# Mutating an antibody against a PEGA domain-containing protein

One loop isoleucine of the target, a bacterial PEGA domain-containing protein, reached past the antibody's binding loops to touch a framework tryptophan. It lay in a site made of loops and a few strand residues.

Target sequence: MEFFTVSCLRRGRVSVDGLYQGENKTGGTLKVFQCRAGLHDVSLECKIGQKCREMTQRVLISGTNAIVPLVIGFVCEVQDGSDLERH

Starting antibody Fv: VH: QVQLVQSGAEVKKPGASVKVSCKASGYTFTDATINWVRQATGQGLEWMGGMSPALGLTGYAQKFQGRVTMTTNTAISTAYMELSSLRSEDTAVYYCVRGVWIYEGGKILLRFDPWGQGTLVTVSS VL: QSVLTQPPSASGTPGQRVTISCSGSSSLGGNNLVSWYQQLPGTAPKLLIYSNNIRASGVPDRFSGSKSGTSASLAIGGLQSEDEADYYCAAAVPGPHGGIVFGGGTRLTVL

Modelled complex:
């Protein structure tokens, strides 16, 4: 079993390989997630202005520790009606 | 107010085991890890390992692998550290400490705060 | 293995600025973050600085931290007699045998 956190300025919904796992943080405290070792699609869906954005990273997750988990960082920008999504 | 209160001092003989308790209050026990750090007299701080009550999982420092067991009783918000096969060099103050992963100020960290008051374990013949 | 090196001692007089170093090429390399702890005589450690440079709640702004490459510093400005303590840097080191590494500690004397 491997362990990771999802860091972002904003709170959002975390999915692993398309399966919802929970929110990335509660009151500033990051949630620790679990997965099997290997290559995973880690997604964060957060709101940017009035729109939802989903961002996905393909990450090799191995050699992790429950007390010192891997940190997967996302940047959630605030948009004023603009669509700035990237791929 | 977040507090960690530890069990009292212990005197043990070489080859014995010791089990130190750490009762947490003032926060949701499953929202954070409990870590154990020891300090021999006049020496520095040494991380022994940690336990995630939410995950039911541990991570031990390699030096202590095979001698240390960290457990929790979530019903009473209490963590335990048991160290076996004690030697004289295990004489130290043993601290429990709350560890959280925090996103704050645009940065992340494992935050060790607060610390318990410490438990002196003396190993002598 | 991973090591954080601190000078064993430092000193200053009230009102001076003192800097305590912490270095470790493997322990502070990459994105590894440093934290700093104060231990007053006969007491448990207290968190001062986390995430290289962010003060913990209730810590005076005369305490500051920085990190550049594999080296980190704790600075104490306006030194006061109550700052006489042991200071430890720490880093979280990832990996299957990962954990928390503390520096050897620096004993600060206020003259």

All structures and binding effects here were computed, not measured, and may be mistaken. Binder residues carry HC (heavy chain) or LC (light chain), numbered sequentially along each chain; unprefixed residues belong to the target.

That isoleucine, I67, met HC W47. CDR-H2 covered F3, V32 and A66, while CDR-H3 stretched from S7 and L30 to V68, P69 and V71. CDR-L3 lay along G63 and N65. Each mutant was compared with the parent, the best design up to that point.

## LC G95->R and LC G99->P

The modeled complex suggested that this pair loosened binding. The CDR-L3 glycines had grazed G63, T64, N65 and V68. The mutant had no reliable pose, so crowding by arginine or backbone strain from proline remained guesses.

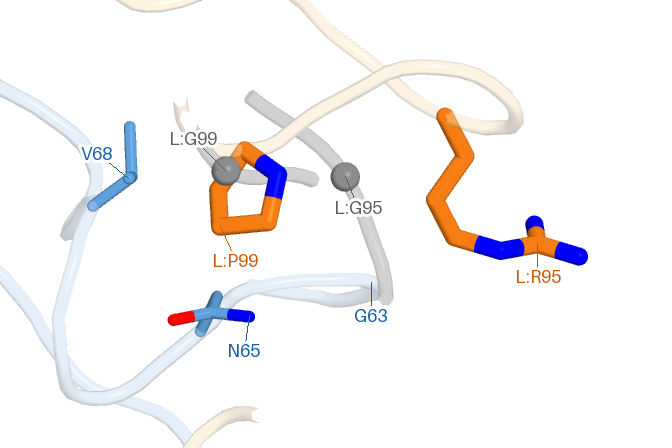
LC G95->R and LC G99->P overlaid on the parent's pose near G63, N65 and V68, with old side chains gray, new ones orange and target residues blue. Each close-up shows one of several predicted models, with close polar atoms joined by dashes; the text follows the consensus of the predictions, so the two can differ.

## HC G50->Y and LC G98->A

Predicted binding worsened with these mutations. HC G50, in CDR-H2, had skimmed I67, and the LC G98 backbone had hydrogen-bonded to N65. Either glycine may have lacked room for a side chain, but no trustworthy pose emerged to show it.

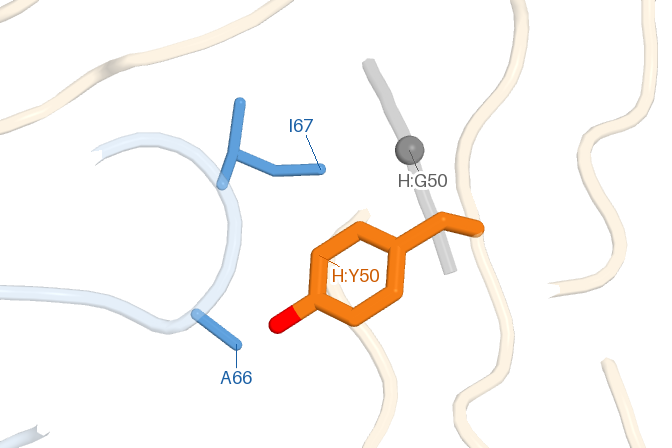
HC G50->Y beside A66 and I67.

## HC V100->L and LC G95->A

With both applied, binding was expected to persist about unchanged. HC position 100, in CDR-H3, made no stable contact either way. LC A95 brushed S62 instead of N65, staying near G63 and T64, so a methyl group seemed tolerable there. The starting design remained the parent.

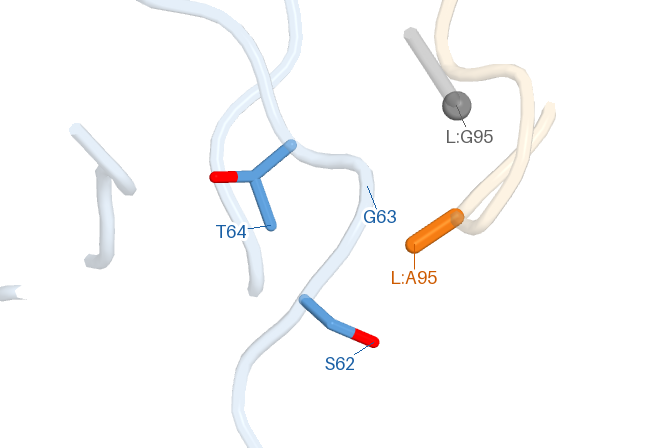
LC G95->A beside S62, G63 and T64.

## HC L57->V and HC Y103->F

For this mutant, predicted binding strength grew greatly. The shorter HC V57 kept the CDR-H2 packing on F3 and A66. In CDR-H3, HC Y103 had touched S7, C8 and L30 and hydrogen-bonded to the L9 backbone; phenylalanine retained only L30.

Burying a hydroxyl costs it its water partners, so removing one may have helped, but the contacts did not explain the gain or apportion it. Both mutations were carried forward.

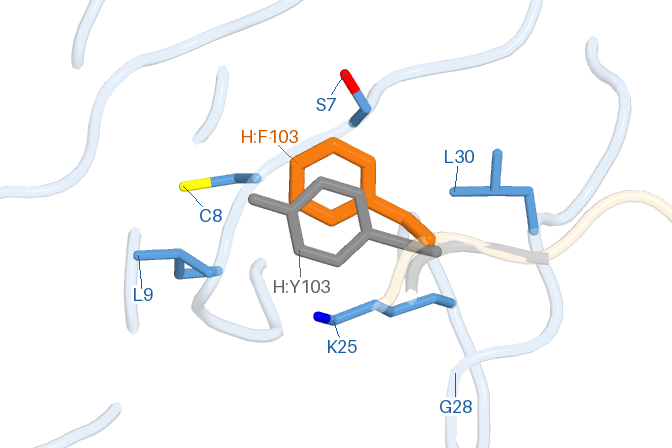
HC Y103->F among S7, C8, L9, K25, G28 and L30.

## LC G99->A

This form was predicted to perform worse than the parent. Alanine grazed V68 just as glycine had, but the pose shifted. CDR-L3 gained contacts with G63, N65 and V71, while HC L55 left V32 and HC I108 left V71. Glycine permits backbone angles that alanine disfavors, and the loop may have needed them.

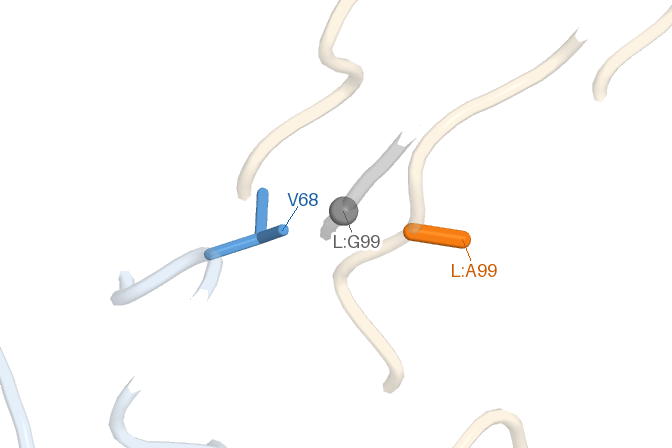
LC G99->A near V68, with the parent overlaid on the new pose.

## HC F103->M and LC G98->D

Computationally, this mutant bound far less well than the parent. Methionine only skimmed L30, where the ring had packed, and aspartate lost the glycine's light touch on N65. Poorer packing, a charge without a partner, or both could have been responsible.

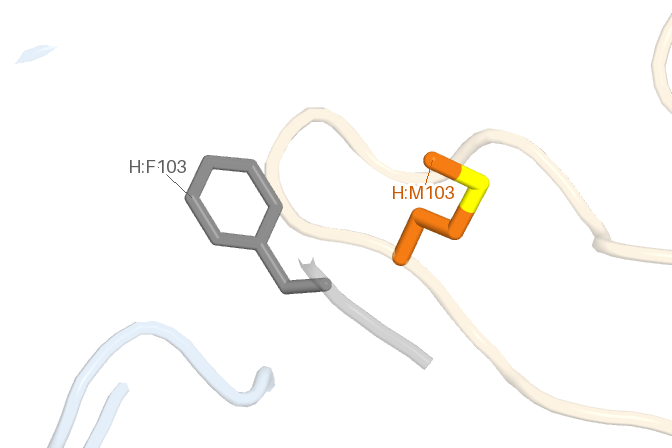
HC F103->M, with the parent overlaid on the new pose and no target residue near enough to draw.

## HC F103->N and HC G106->A

The model suggested that these mutations left binding about the same. Asparagine kept L30, added packing on S7 and K25, and hydrogen-bonded to K25 and the C8 and G28 backbones. HC position 106 still had no stable contact. Polar bonds apparently could substitute for the ring, but the parent was retained.

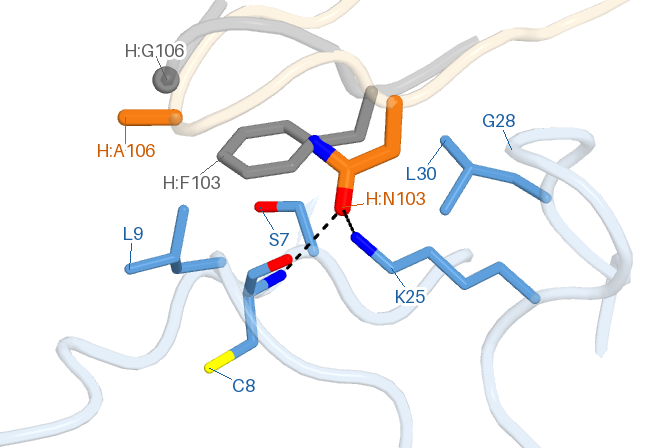
HC F103->N and HC G106->A near S7, C8, L9, K25, G28 and L30.

## HC D31->V and LC G99->A

The predicted verdict on this pair was poorer binding. HC position 31, in CDR-H1, had no lasting target contact as either residue. The pose moved and HC L55 lost V32, as with LC G99->A alone, making the alanine the likelier cause.

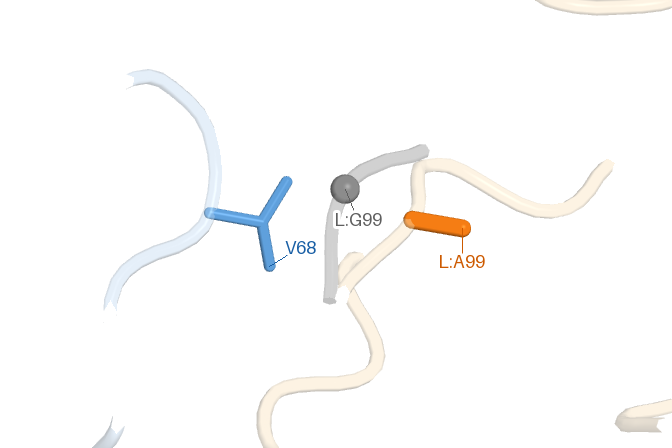
LC G99->A near V68, with the parent superimposed on the mutant's pose.

## HC S52->L

With this mutation, the hold on the target was expected to strengthen. The CDR-H2 serine had made no stable contact, whereas leucine packed on V32. A branched nonpolar side chain suits valine, and burying the two together probably supplied the gain. This mutant became the parent.

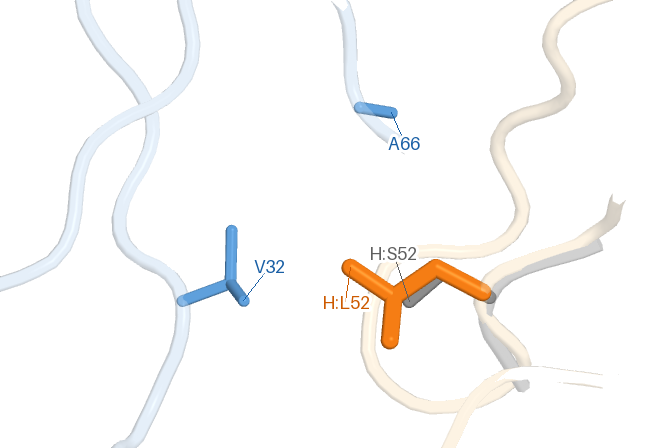
HC S52->L beside V32 and A66.

## HC W101->M and HC I102->T

Modeled binding strength rose for this CDR-H3 mutant. Methionine kept tryptophan's packing on L30 and P69 and its backbone hydrogen bond with L30, but gave up V68 and a bond to the I67 backbone. Threonine touched T29 as well as G28.

HC T33 now packed on I67 and HC L110 on V68, so the slimmer side chains may have let their neighbors settle closer. Both mutations were kept, their individual effects unresolved.

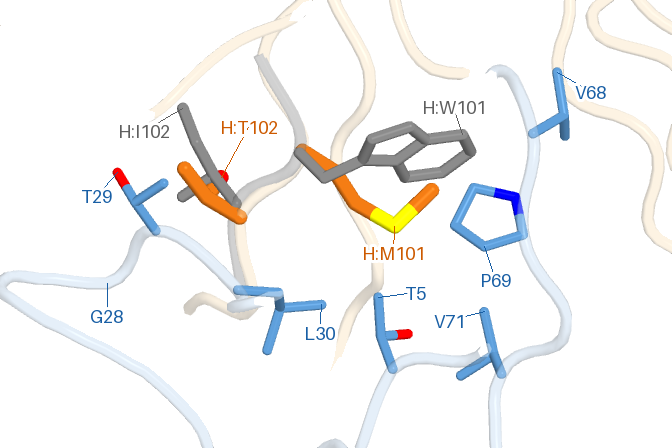
HC W101->M and HC I102->T with T5, G28, T29, L30, V68, P69 and V71.

## HC G105->R and HC I108->L

This form was predicted to perform on a par with the parent, which stayed in place. Arginine only brushed L9, where glycine had made no stable contact, and leucine covered V71 as isoleucine had. A new HC F103 backbone bond to K25 may have offset the loss of HC T33 on I67 and HC L110 on V68.

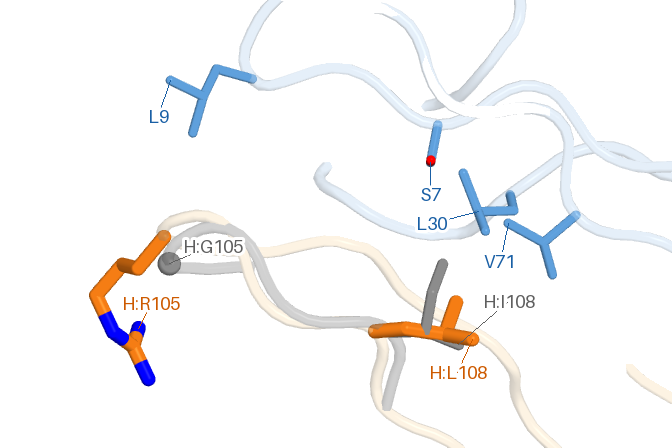
HC I108->L and HC G105->R near S7, L9, L30 and V71.

## HC G50->D and LC G95->F

In the computation, this mutant bound much less favorably than the parent and had no dependable pose. HC G50 had lain by I67, a poor neighbor for a charge. The LC G95 backbone had bonded to N65, where a ring might not fit. Neither explanation could be confirmed.

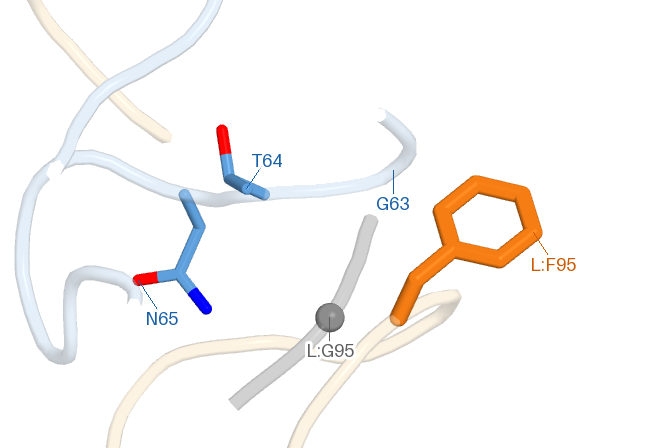
LC G95->F overlaid on the parent's pose near G63, T64 and N65.

## LC G99->A

The modeled complex suggested that, in the current parent, this mutation greatly loosened binding. Alanine still grazed V68 but no longer N65, and the pose shifted. HC L52 and HC L55 both lost V32, and HC L55 lost F3. A CDR-L3 methyl group thus seemed able to unseat CDR-H2, despite new contacts with G28, A66 and V71.

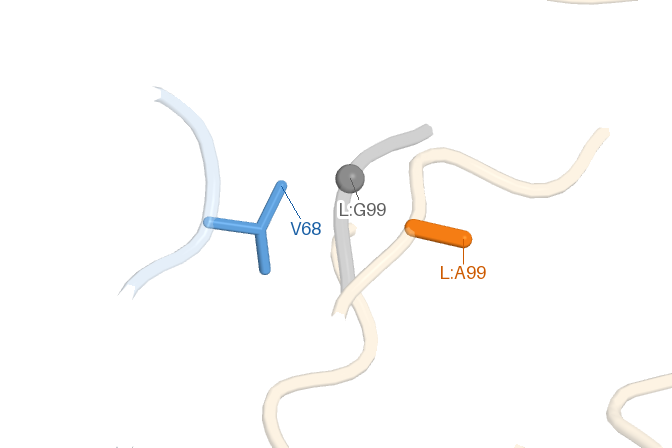
LC G99->A beside V68, with the parent placed on the new pose.

## HC L52->M and LC G95->P

Predicted binding worsened sharply with this pair. Methionine preserved the V32 contact. Proline, which has no backbone NH, lost the N65 hydrogen bond and packed on T64, P69 and L70. The pose moved, separating HC M101 from L30 and HC L55 from F3. Proline was the likelier culprit, though it was not tested alone.

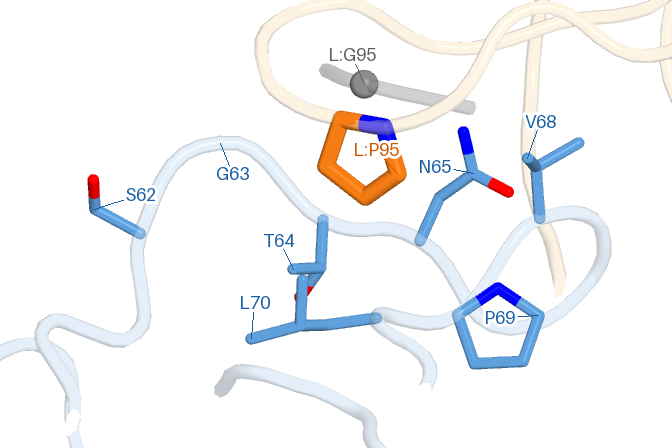
LC G95->P with S62, G63, T64, N65, V68, P69 and L70.

## HC L52->Q and HC M101->L

With these applied, binding was expected to weaken greatly. Polar glutamine left V32 and merely skimmed A66 and I67. Leucine lost methionine's packing on L30 and P69 and the backbone bond with L30, perhaps through its shorter reach. HC T102 also lost G28 and T29, so both heavy-chain loops gave up contacts.

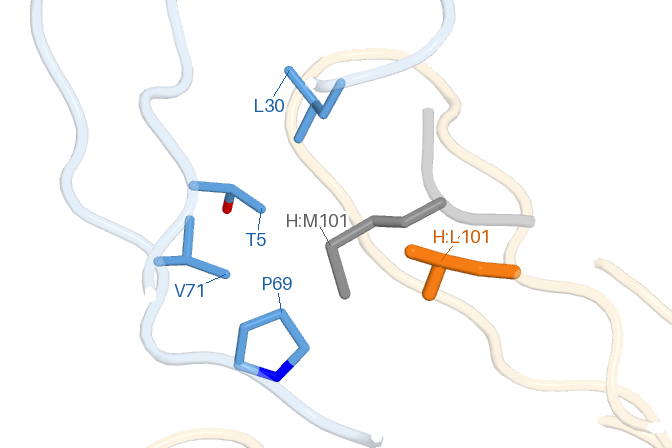
HC M101->L near T5, L30, P69 and V71.

## HC L52->E and LC G99->A

For this mutant, computed binding strength fell steeply. Glutamate abandoned V32 and only brushed I67, while alanine stayed by V68. In the shifted pose, HC L55 lost F3 and V32. A charge suits that nonpolar patch poorly, but LC G99->A alone had caused a large predicted drop, leaving glutamate's share unknown.

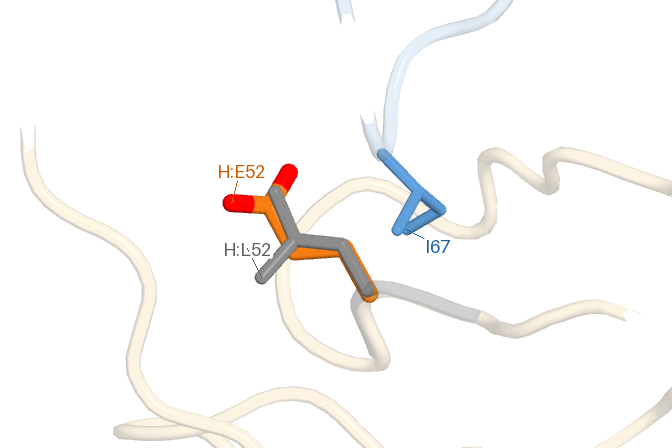
HC L52->E near I67, with the parent overlaid on the new pose.

## HC G106->L and LC P96->N

This form was predicted to perform far worse than the parent. Leucine packed on S7, C8 and L9, where glycine had only grazed L9. Asparagine traded proline's packing on G63 for hydrogen bonds to the L60 and S62 backbones. The pose shifted and the HC leucines of CDR-H2 lost V32 and F3, which probably outweighed the new contacts.

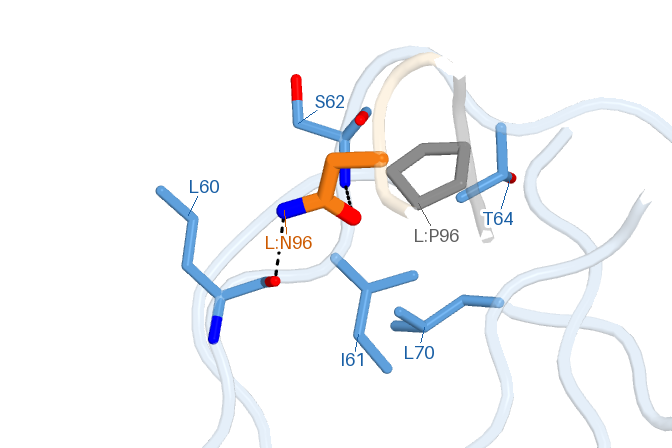
LC P96->N near L60, I61, S62, T64 and L70, with the parent overlaid on the new pose.

## HC G50->M and HC F103->Y

Computationally, this mutant compared very unfavorably with the parent. Tyrosine matched phenylalanine's contacts in this parent: packing on S7, C8, L9 and L30, and a backbone bond with G28. Methionine packed on A66 and I67, but HC T33 lost I67, and HC L110 and LC A92 lost V68. It may have acted as a wedge, although the restored hydroxyl could also have cost something.

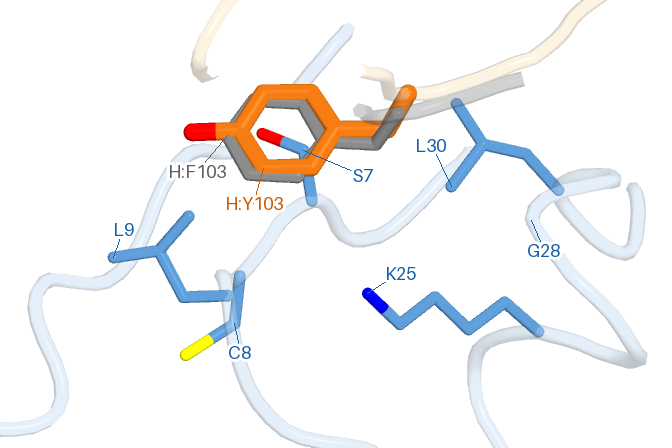
HC F103->Y among S7, C8, L9, K25, G28 and L30.

## The best design

The best design combined HC S52->L, HC L57->V, HC W101->M, HC I102->T and HC Y103->F with an unchanged LC. It was predicted to bind far better than the start, with a confidently modeled interface.

Final sequence: VH: QVQLVQSGAEVKKPGASVKVSCKASGYTFTDATINWVRQATGQGLEWMGGMLPALGVTGYAQKFQGRVTMTTNTAISTAYMELSSLRSEDTAVYYCVRGVMTFEGGKILLRFDPWGQGTLVTVSS VL: QSVLTQPPSASGTPGQRVTISCSGSSSLGGNNLVSWYQQLPGTAPKLLIYSNNIRASGVPDRFSGSKSGTSASLAIGGLQSEDEADYYCAAAVPGPHGGIVFGGGTRLTVL

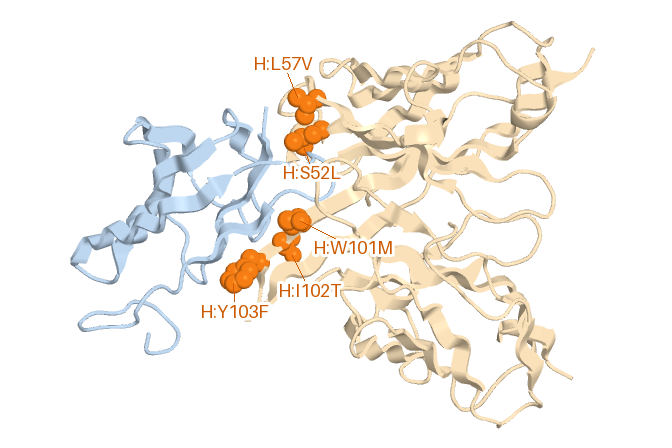
The whole final complex, with the target pale blue, the binder pale orange and the side chains that differ from the start as orange spheres.

## What this target wants from a binder

The predictions favored aliphatic cover for F3 and V32, supplied by HC L52, HC L55 and HC V57. Leucine at HC 52 was the only gain traced to a single mutation.

Along G28, T29 and L30, they favored backbone hydrogen bonds and close packing from HC M101, HC T102 and HC F103. Asparagine at HC 103 and leucine in place of HC I108, over V71, each appeared tolerable in paired mutants. I67 was held by HC T33 and HC W47, and V68 by HC L110, LC A92 and LC P94. N65 took backbone bonds from LC V93 and LC G95, with LC P96 resting on G63.

The predictions favored keeping glycine at LC 99 and, on the evidence of paired mutants only, at HC 50 and LC 98. On similarly indirect evidence, they argued against anything larger than alanine at LC 95 and against polar or charged replacements for HC L52. Above all, they disfavored gaining contacts elsewhere at the price of pulling CDR-H2 off V32 and F3.